The starting design was a 74-residue minibinder set against a putative acetyltransferase from Permianibacter. Its second strand paired with a strand near the target's N-terminus, while its second helix lay against a neighbouring target helix. All structures and outcomes described here were computed by a structure prediction model, not measured, and real binding may differ.

Target sequence: MSGRFPDLQIRPWQQADGPACQQLIVSVLKEYGLTPDLDGVDADMLNVDQHYRQAGGEFFVVYRGEELLGTAGFVGLDAQRCELRKMYLAPSARGLGLGRHLLQLIMMQAKTAGYLQMQLETASVLKEAIRLYEQNGFTPSCQALHTDRCDRVYQRTLNEWNA

Starting binder sequence: NVEFEFEIESEEENEDLEKIKEEYEKFREEMKKKKGLSEEEAFEKTMEFLMKQLKKLEKKGIKYRYRFRFRFNQ

Predicted structure:
């Protein structure tokens, strides 16, 4: 009898997802020796409408059944630039190509919203994420860092993506 | 190897949403006919198509929810 790998779903965040998203982000940060900031930059998961949608962005969650396996979203910085945030996958969801599909969804949503450039801050210890970004057209940038745990900035254009 | 599906729904029945479902199925059939298209390229083209359709719903103020389902054949 052949078994089938359970379906994964990617969908926009809903209010009920907040606590699970926060738990996933904390777990991934701790896995890489990074410190969560639940009173600062990581408080956003409990009010995505305010922190993402009202800021010109959107946020997505990845589930297998009721198990949250991933997050990613973006916010607007100005009329032309947006910023990828909270791109995290649980260990069990890595190596499946899911990260690339989630990133492509985020980039297409941002392009459709009218942004011309996407940037991100990341930590150099997040090697899998960095490889994913580089494979998807992101290159290092000299822009200032704003997140204490981050030590790298990457960016890419969106206006010529998929051309 | 990845297979994906798009699902969309609303709280109330909506002819525009049903039309999008029909157009999506036609689009899927056309994508199956294209040879040499990678799964990544197919996903990208599908996303472009769907975003255009969703904008039509947004212009009319129609509330909807959507998701992508992925199957990994490994």
């Amino acid at each position: 009898m052949s078994g089938r790998f359970p379906d994964l779903q990617i969908r926009p965040w809903q209010q009920a997802d907040g606590p699970a998203c926060q738990q996933l982000i904390v777990s991934v940060l701790k896995e890489y020796g990074l410190t969560p900031d639940l009173d600062g930059v990581d408080a956003d998961m409990l009010n995505v409408d305010q922190h993402y949608r009202q800021a010109g962005g959107e946020f997505f969650v990845v589930y297998r059944g009721e198990e949250l396996l991933g997050t990613a979203g973006f916010v607007g910085l100005d009329a032309q630039r947006c910023e990828l945030r909270k791109m995290y996958l649980a260990p069990s969801a890595r190596g499946l190509g899911l990260g690339r599909h989630l990133l492509q969804l985020i980039m297409m949503q941002a392009k459709t919203a009218g942004y011309l450039q996407m940037q991100l801050e990341t930590a150099s210890v997040l090697k899998e994420a960095i490889r994913l970004y580089e494979q998807n057209g992101f290159t290092p940038s000299c822009q200032a860092l704003h997140t204490d745990r981050c030590d790298r900035v990457y960016q890419r254009t969106l206006n010529e993506w998929n051309a | 190897n990845v297979e994906f599906e798009f699902e969309i729904e609303s709280e109330e029945e909506n002819e525009d949403l049903e039309k999008i479902k029909e157009e999506y199925e036609k689009f899927r059939e056309e994508m199956k006919k294209k040879k040499g298209l990678s799964e990544e390229e197919a996903f990208e083209k599908t996303m472009e198509f769907l975003m255009k359709q969703l904008k039509k719903l947004e212009k009319k103020g129609i509330k909807y929810r959507y998701r992508f389902r992925f199957r990994f054949n490994q």

Along the strand, binder Phe68 and Phe70 formed main-chain hydrogen bonds with target Ile10 and Leu8. On either side, binder Tyr66 rested on target Pro12 and Phe60, and binder Phe72 met the target loop from Leu96 to Leu98. From the binder helix, Phe43, Met47 and Met51 covered the target helix between His101 and Thr112. Salt bridges joined binder Glu40 to target Arg100 and binder Arg71 to target Asp7. Each variant was made from, and compared with, the best design so far, called the reference.

The first variant combined E44L and F70S. Binder Glu44 had only grazed target Gln104, Met108, Trp161 and Asn162, whereas the Phe70 ring lay against target Ile10 and His101. Predicted binding was essentially unchanged, and the starting design remained the reference. Leu44 settled against target Gln104, Trp161 and Ala163, and Ser70 kept the main-chain bond to target Leu8. As the binder shifted, its Phe4 took over the contacts with Ile10 and His101, which may have compensated for the missing ring.

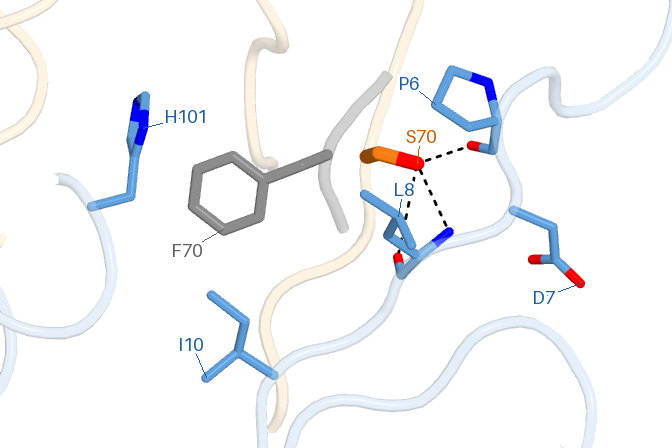
F70S beside target Leu8, Ile10 and His101, with the old side chain in gray, the new one in orange and target residues in blue. These views use one predicted model apiece and draw its polar contacts as dashes; only those that persist from model to model count as bonds in the text.

F72Y added a hydroxyl to the ring that sat against target Leu8, Leu96, Gly97 and Leu98. The mutation was predicted to be advantageous, and this variant became the reference. Tyr72 preserved those contacts, reached target Phe5 and formed a hydrogen bond with target His101. Tyrosine probably suited the site because it offered the histidine a polar partner while still covering the leucines.

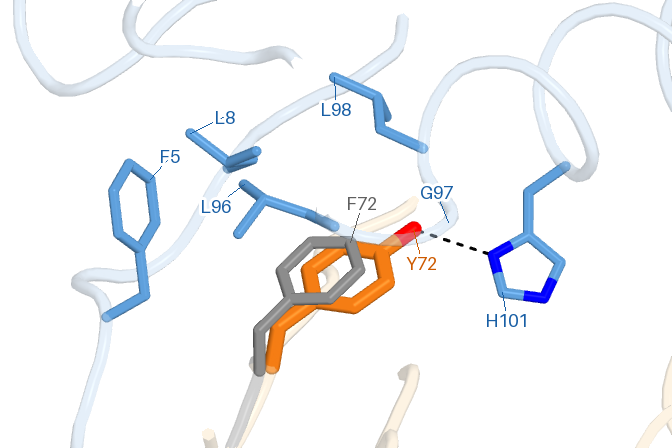
F72Y among target Phe5, Leu8, Leu96, Gly97, Leu98 and His101.

In the binder's second helix, K45R replaced a lysine that had no lasting contact with the target. The exchange was predicted to be harmless but was not adopted. Arg45 kept the positive charge and likewise found no partner.

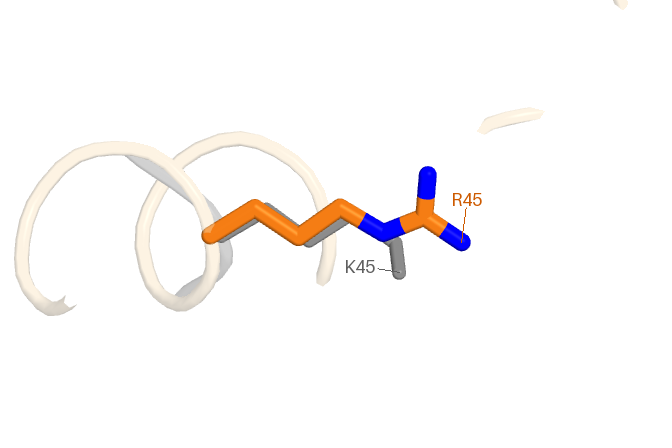
K45R, with no target residue near enough to be drawn.

E40Y and R71H were introduced together. In the reference, binder Glu40 was hydrogen-bonded to target Gln104, and binder Arg71 paired with target Asp7. Predicted binding was sharply reduced. Tyr40 leaned on target Arg100 and His101, His71 made a hydrogen bond in place of the salt bridge, and the binder helix lost some packing against target Met108 and Thr112. Giving up charged side chains near oppositely charged target residues may have been costly, although the two effects could not be separated.

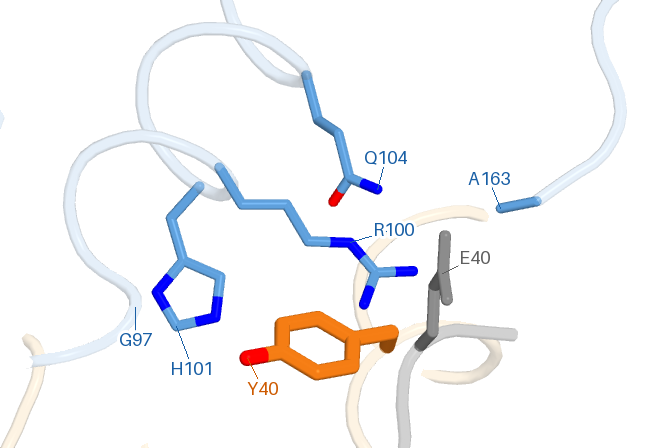
E40Y near target Arg100, His101 and Gln104.

Another variant altered the binder strand with R67Y and F70K. Arg67 had contacted target Gln9 and Arg11, and Phe70 had paired with target Leu8 while covering Ile10 and His101. The combination was predicted to be severely damaging. Tyr67 still bonded to Gln9, but the binder shifted, and Lys70 lost the strand pairing and only brushed target Gly3 and Leu96. Since serine had been accommodated at position 70, a charge at this largely nonpolar site was a likelier cause than loss of the ring alone, and Tyr67 may have contributed.

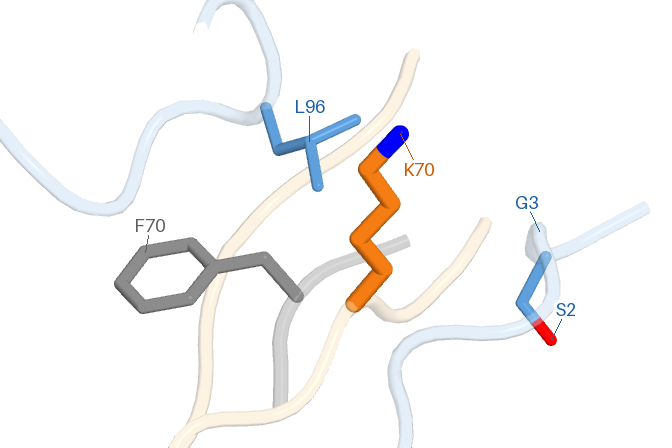
F70K near target Ser2, Gly3 and Leu96, with the old binder superimposed on the new pose.

R65T and R67F removed two arginines from the same strand, one just within reach of target Gln14 and the other hydrogen-bonded to target Gln9. This pair was predicted to be harmful. Thr65 made no persistent contact, and Phe67 lay on target Gln9 and Arg11 without the hydrogen bond, while binder Met47 lost its contact with target Met108. A nonpolar ring may have been a poor match for this polar face of the target strand, though a cost from R65T could not be excluded.

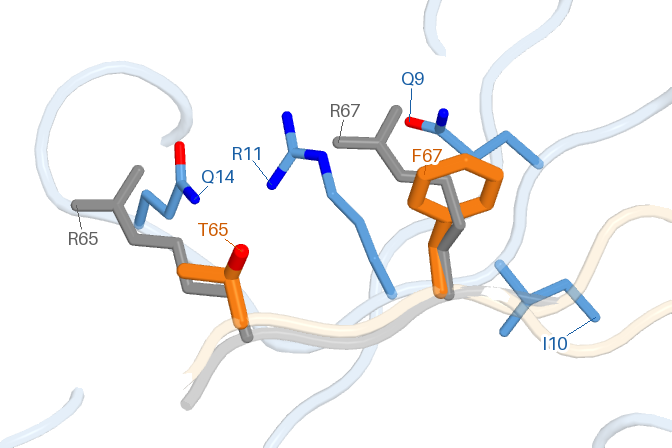
R67F and R65T alongside target Gln9, Ile10, Arg11 and Gln14.

E41Q neutralized a residue of the binder helix that had only skimmed target Ala163. It left predicted binding about the same and was not kept. Gln41 had no stable partner on the target, consistent with a peripheral position.

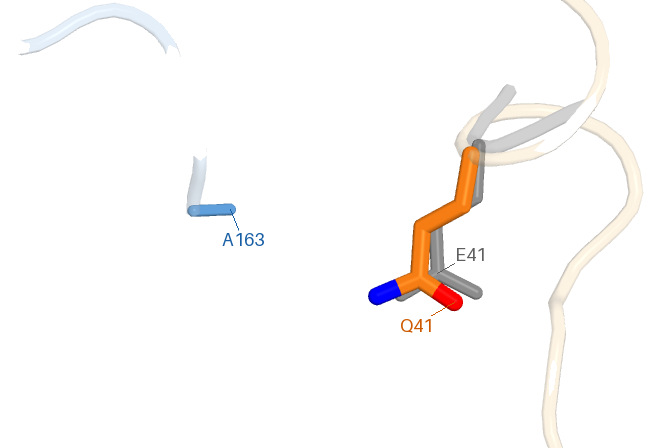
E41Q and target Ala163.

R67K was then paired with R69V. Binder Arg67 lay across target Gln9 and Arg11, while binder Arg69 scarcely reached target Leu8. The mutations were predicted to be tolerated, and the reference stood. Lys67 kept the packing without the hydrogen bond to Gln9, and Val69 touched target Asp7. That bond therefore seemed dispensable, at least with a flexible, polar residue at position 67.

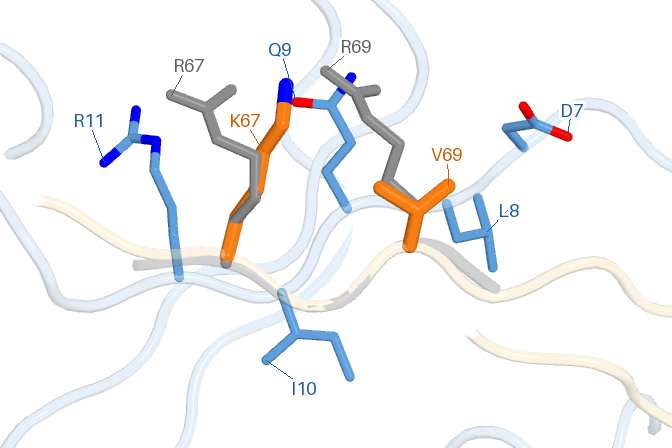
R67K and R69V opposite target residues Asp7 to Arg11.

E40M and M51P both fell in the binder's second helix, where Glu40 bonded to target Gln104 and Met51 lay against target Met108, Gln109 and Thr112. They were predicted to be highly damaging. The binder could no longer be placed reliably, so no new contacts could be assigned. Proline lacks the amide hydrogen needed within a helix and plausibly disturbed this one, but the loss of Glu40 may also have mattered.

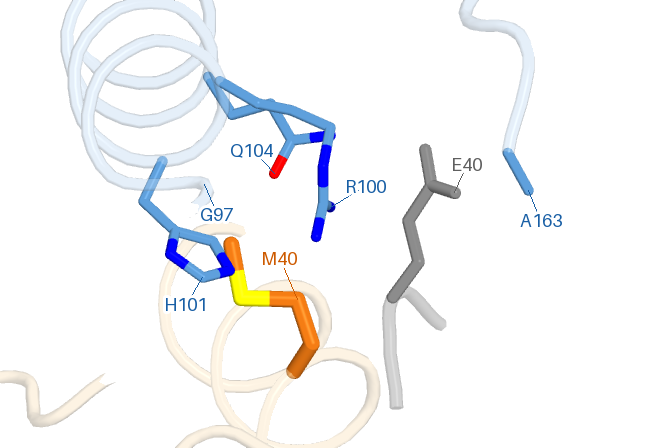
E40M near target Arg100, His101 and Gln104, with the variant overlaid on the earlier design's pose.

M51F exchanged the same methionine, beside target Met108, Gln109 and Thr112, for an aromatic residue. Predicted binding improved, and Phe51 joined Tyr72 in the reference. The ring retained these neighbours and also reached target Phe60 and Leu105, while binder Glu48 gained a salt bridge to target Lys111. A broader, more rigid side chain probably filled this hydrophobic patch better, outweighing losses elsewhere such as the hydrogen bond from binder Tyr66 to target Gln109.

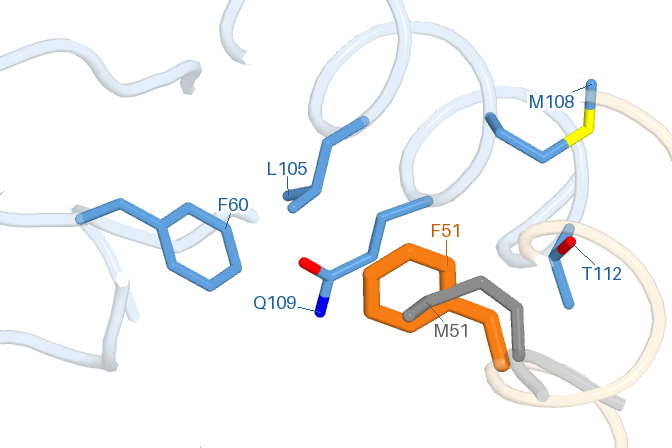
M51F with target Phe60, Leu105, Met108, Gln109 and Thr112.

K32R changed a lysine in the binder's first helix that did not engage the target. With predicted binding unchanged, the mutation was set aside. Arg32 also remained outside the interface.

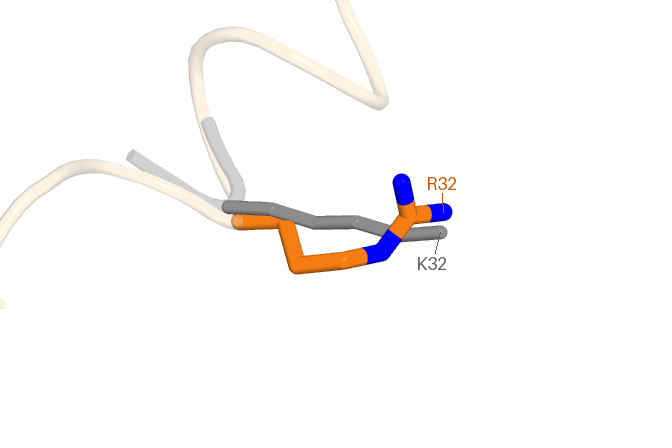
K32R, with no target residue within drawing distance.

E48T and F51S shortened two side chains of the second helix. Glu48 had contacted target Met108 and Lys111, and Phe51 had covered the patch around target Leu105 and Met108. Predicted binding was greatly reduced. The binder took up a different position, with Thr48 bonded to target Gln23 and Ser51 loosely near target Ala16, Pro19 and Ala20. Removing a hydrophobic anchor along with a salt bridge probably left too little to hold the helix at its former site.

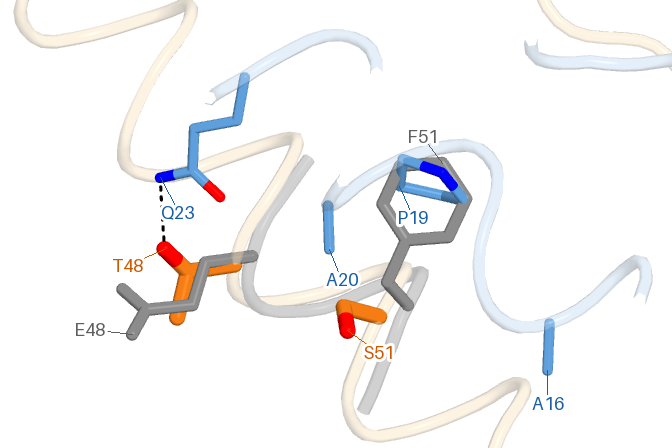
F51S and E48T near target Ala16, Pro19, Ala20 and Gln23, with the old binder superimposed on the new pose.

The next variant carried E44I and N73Y. In the reference, binder Glu44 rested on target Trp161 and hydrogen-bonded to it, and binder Asn73 made only glancing contact with target Arg4. The pair was predicted to be helpful, and both mutations were carried forward. Ile44 nestled against target Gln104, Trp161 and Ala163, and Tyr73 lay against Arg4. Binder Glu39 gained a salt bridge to target Arg100 and a hydrogen bond to target His101, although the bridge to target Lys111 disappeared. Fuller packing was a likely reason, but neither mutation could be credited alone.

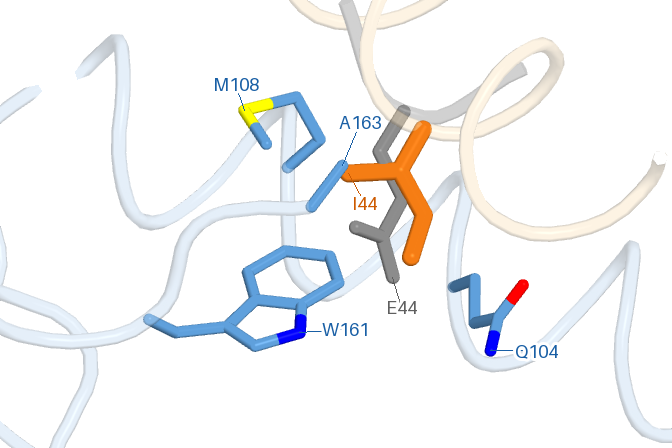
E44I among target Gln104, Met108, Trp161 and Ala163.

M47L and F70L placed leucine where Met47 met target Leu105 and Met108 and where Phe70 met target Ile10 and His101. Together they were predicted to be tolerated, without displacing the reference. Each leucine reproduced its predecessor's contacts, and the main-chain bond to target Leu8 survived, suggesting that neither site demanded one exact shape.

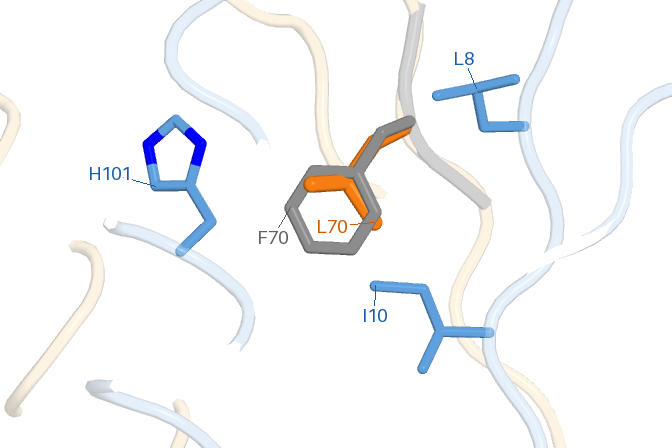
F70L beside target Leu8, Ile10 and His101.

R67E reversed the charge of the binder residue that lay on target Gln9 and hydrogen-bonded to it. The reversal was predicted to be harmless and was not retained. Glu67 made the same contacts, presumably because a glutamine amide can both donate and accept hydrogen bonds.

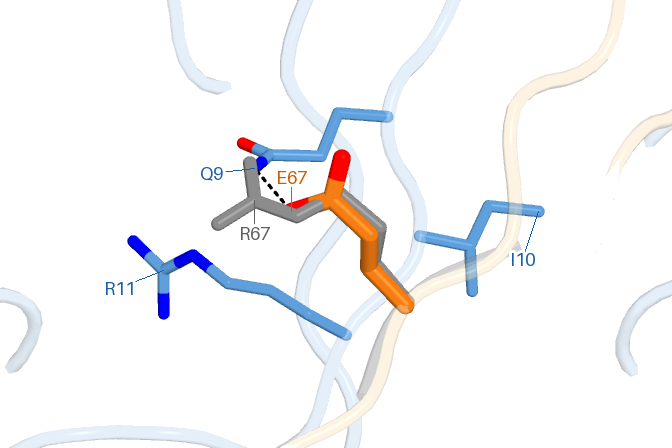
R67E opposite target Gln9, Ile10 and Arg11.

F43R and F68K replaced two binder rings with basic side chains. Phe43 had covered target His101 and Gln104, and Phe68 had paired with target Ile10 while touching Leu105. The variant was predicted to be very harmful to binding, and no dependable bound arrangement emerged. Both rings lay in the middle of the interface, where burying charges would probably be expensive, though either mutation could have dominated.

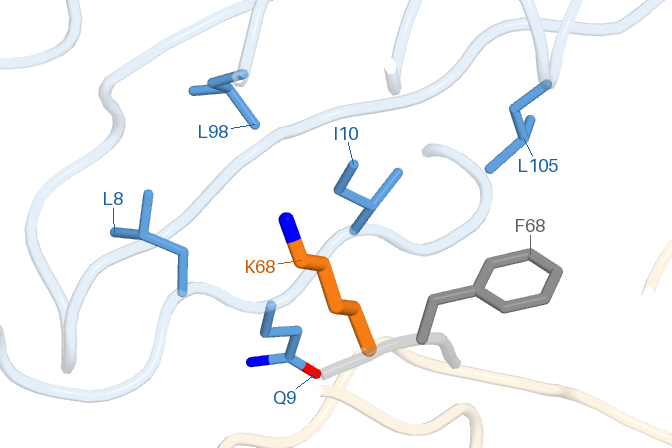
F68K near target Leu8, Ile10, Leu98 and Leu105, with the variant overlaid on the earlier design's pose.

F51T, made on its own, replaced the ring lying on target Leu105, Met108, Gln109 and Thr112. It was predicted to be strongly damaging. The binder again moved elsewhere, leaving Thr51 at the fringe of target Pro19 and Ala20. This isolated the importance of position 51, where a small polar residue apparently could not cover the surface that methionine or phenylalanine did.

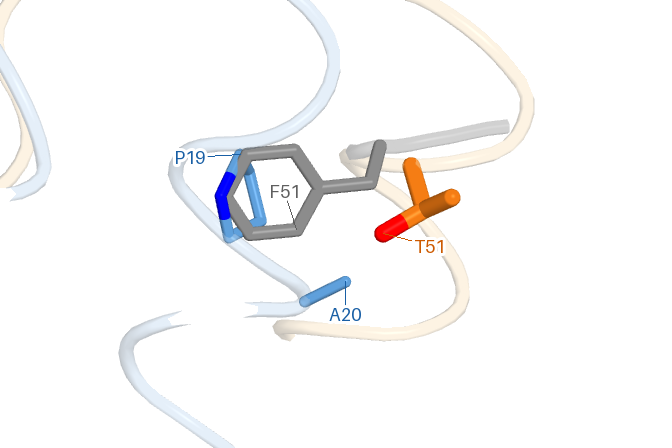
F51T near target Pro19 and Ala20, with the old binder superimposed on the new pose.

I44D put a short acidic side chain where isoleucine touched target Gln104, Trp161 and Ala163. Predicted binding was reduced. Asp44 kept only the contact with Trp161, and binder Glu39 lost its bonds to target Arg100 and His101, although binder Glu40 and Glu48 regained their salt bridges. The result suggested that nonpolar bulk suited this site better than a short carboxylate.

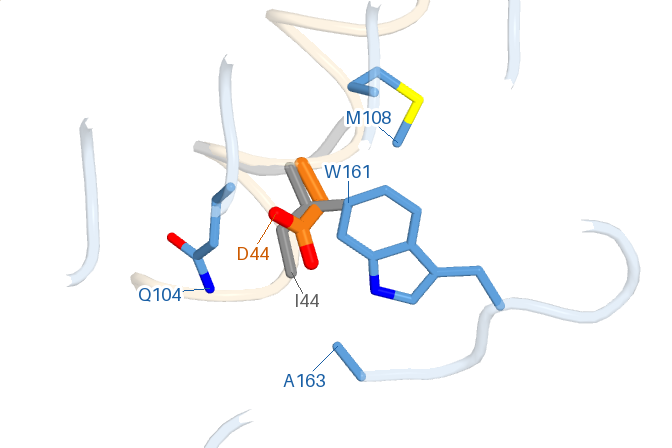
I44D among target Gln104, Met108, Trp161 and Ala163.

The best design overall carried E44I, M51F, F72Y and N73Y. Its predicted binding was much improved over that of the starting design, and its interface was modelled with confidence.

Final binder sequence: NVEFEFEIESEEENEDLEKIKEEYEKFREEMKKKKGLSEEEAFIKTMEFLFKQLKKLEKKGIKYRYRFRFRYYQ

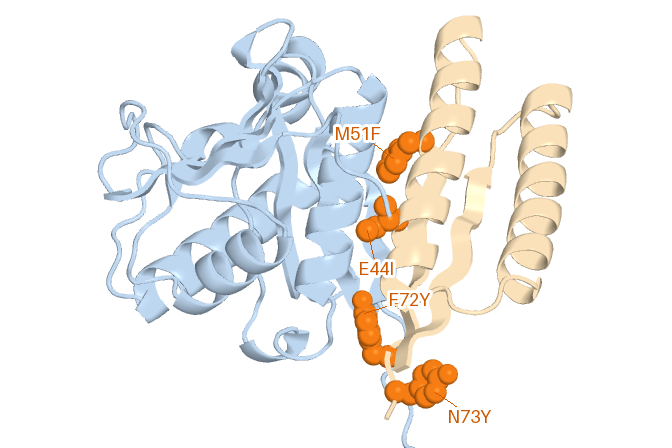
The whole final complex, with the target in pale blue, the binder in pale orange and the side chains that differ from the start as orange spheres.

The predictions favored a binder that paired its strand with target Leu8 and Ile10 and laid hydrophobic side chains along the adjacent target helix. The clearest preferences were for phenylalanine at binder position 51, over target Leu105 and Met108, and for tyrosine at position 72, within hydrogen-bonding reach of target His101. Isoleucine was preferred to aspartate at position 44, beside target Trp161, while binder Tyr73 was supported only in combination with Ile44. Binder positions 47 and 70 accepted leucine, and position 67 accepted polar side chains of either charge.

The predictions argued most directly against a small polar residue at binder position 51. On the less certain evidence of paired mutations, they also favored keeping binder Phe43, Phe68, Glu40 and Arg71, and avoiding proline in the contact helix, aromatic rings at position 67, and positive charges at positions 43, 68 and 70.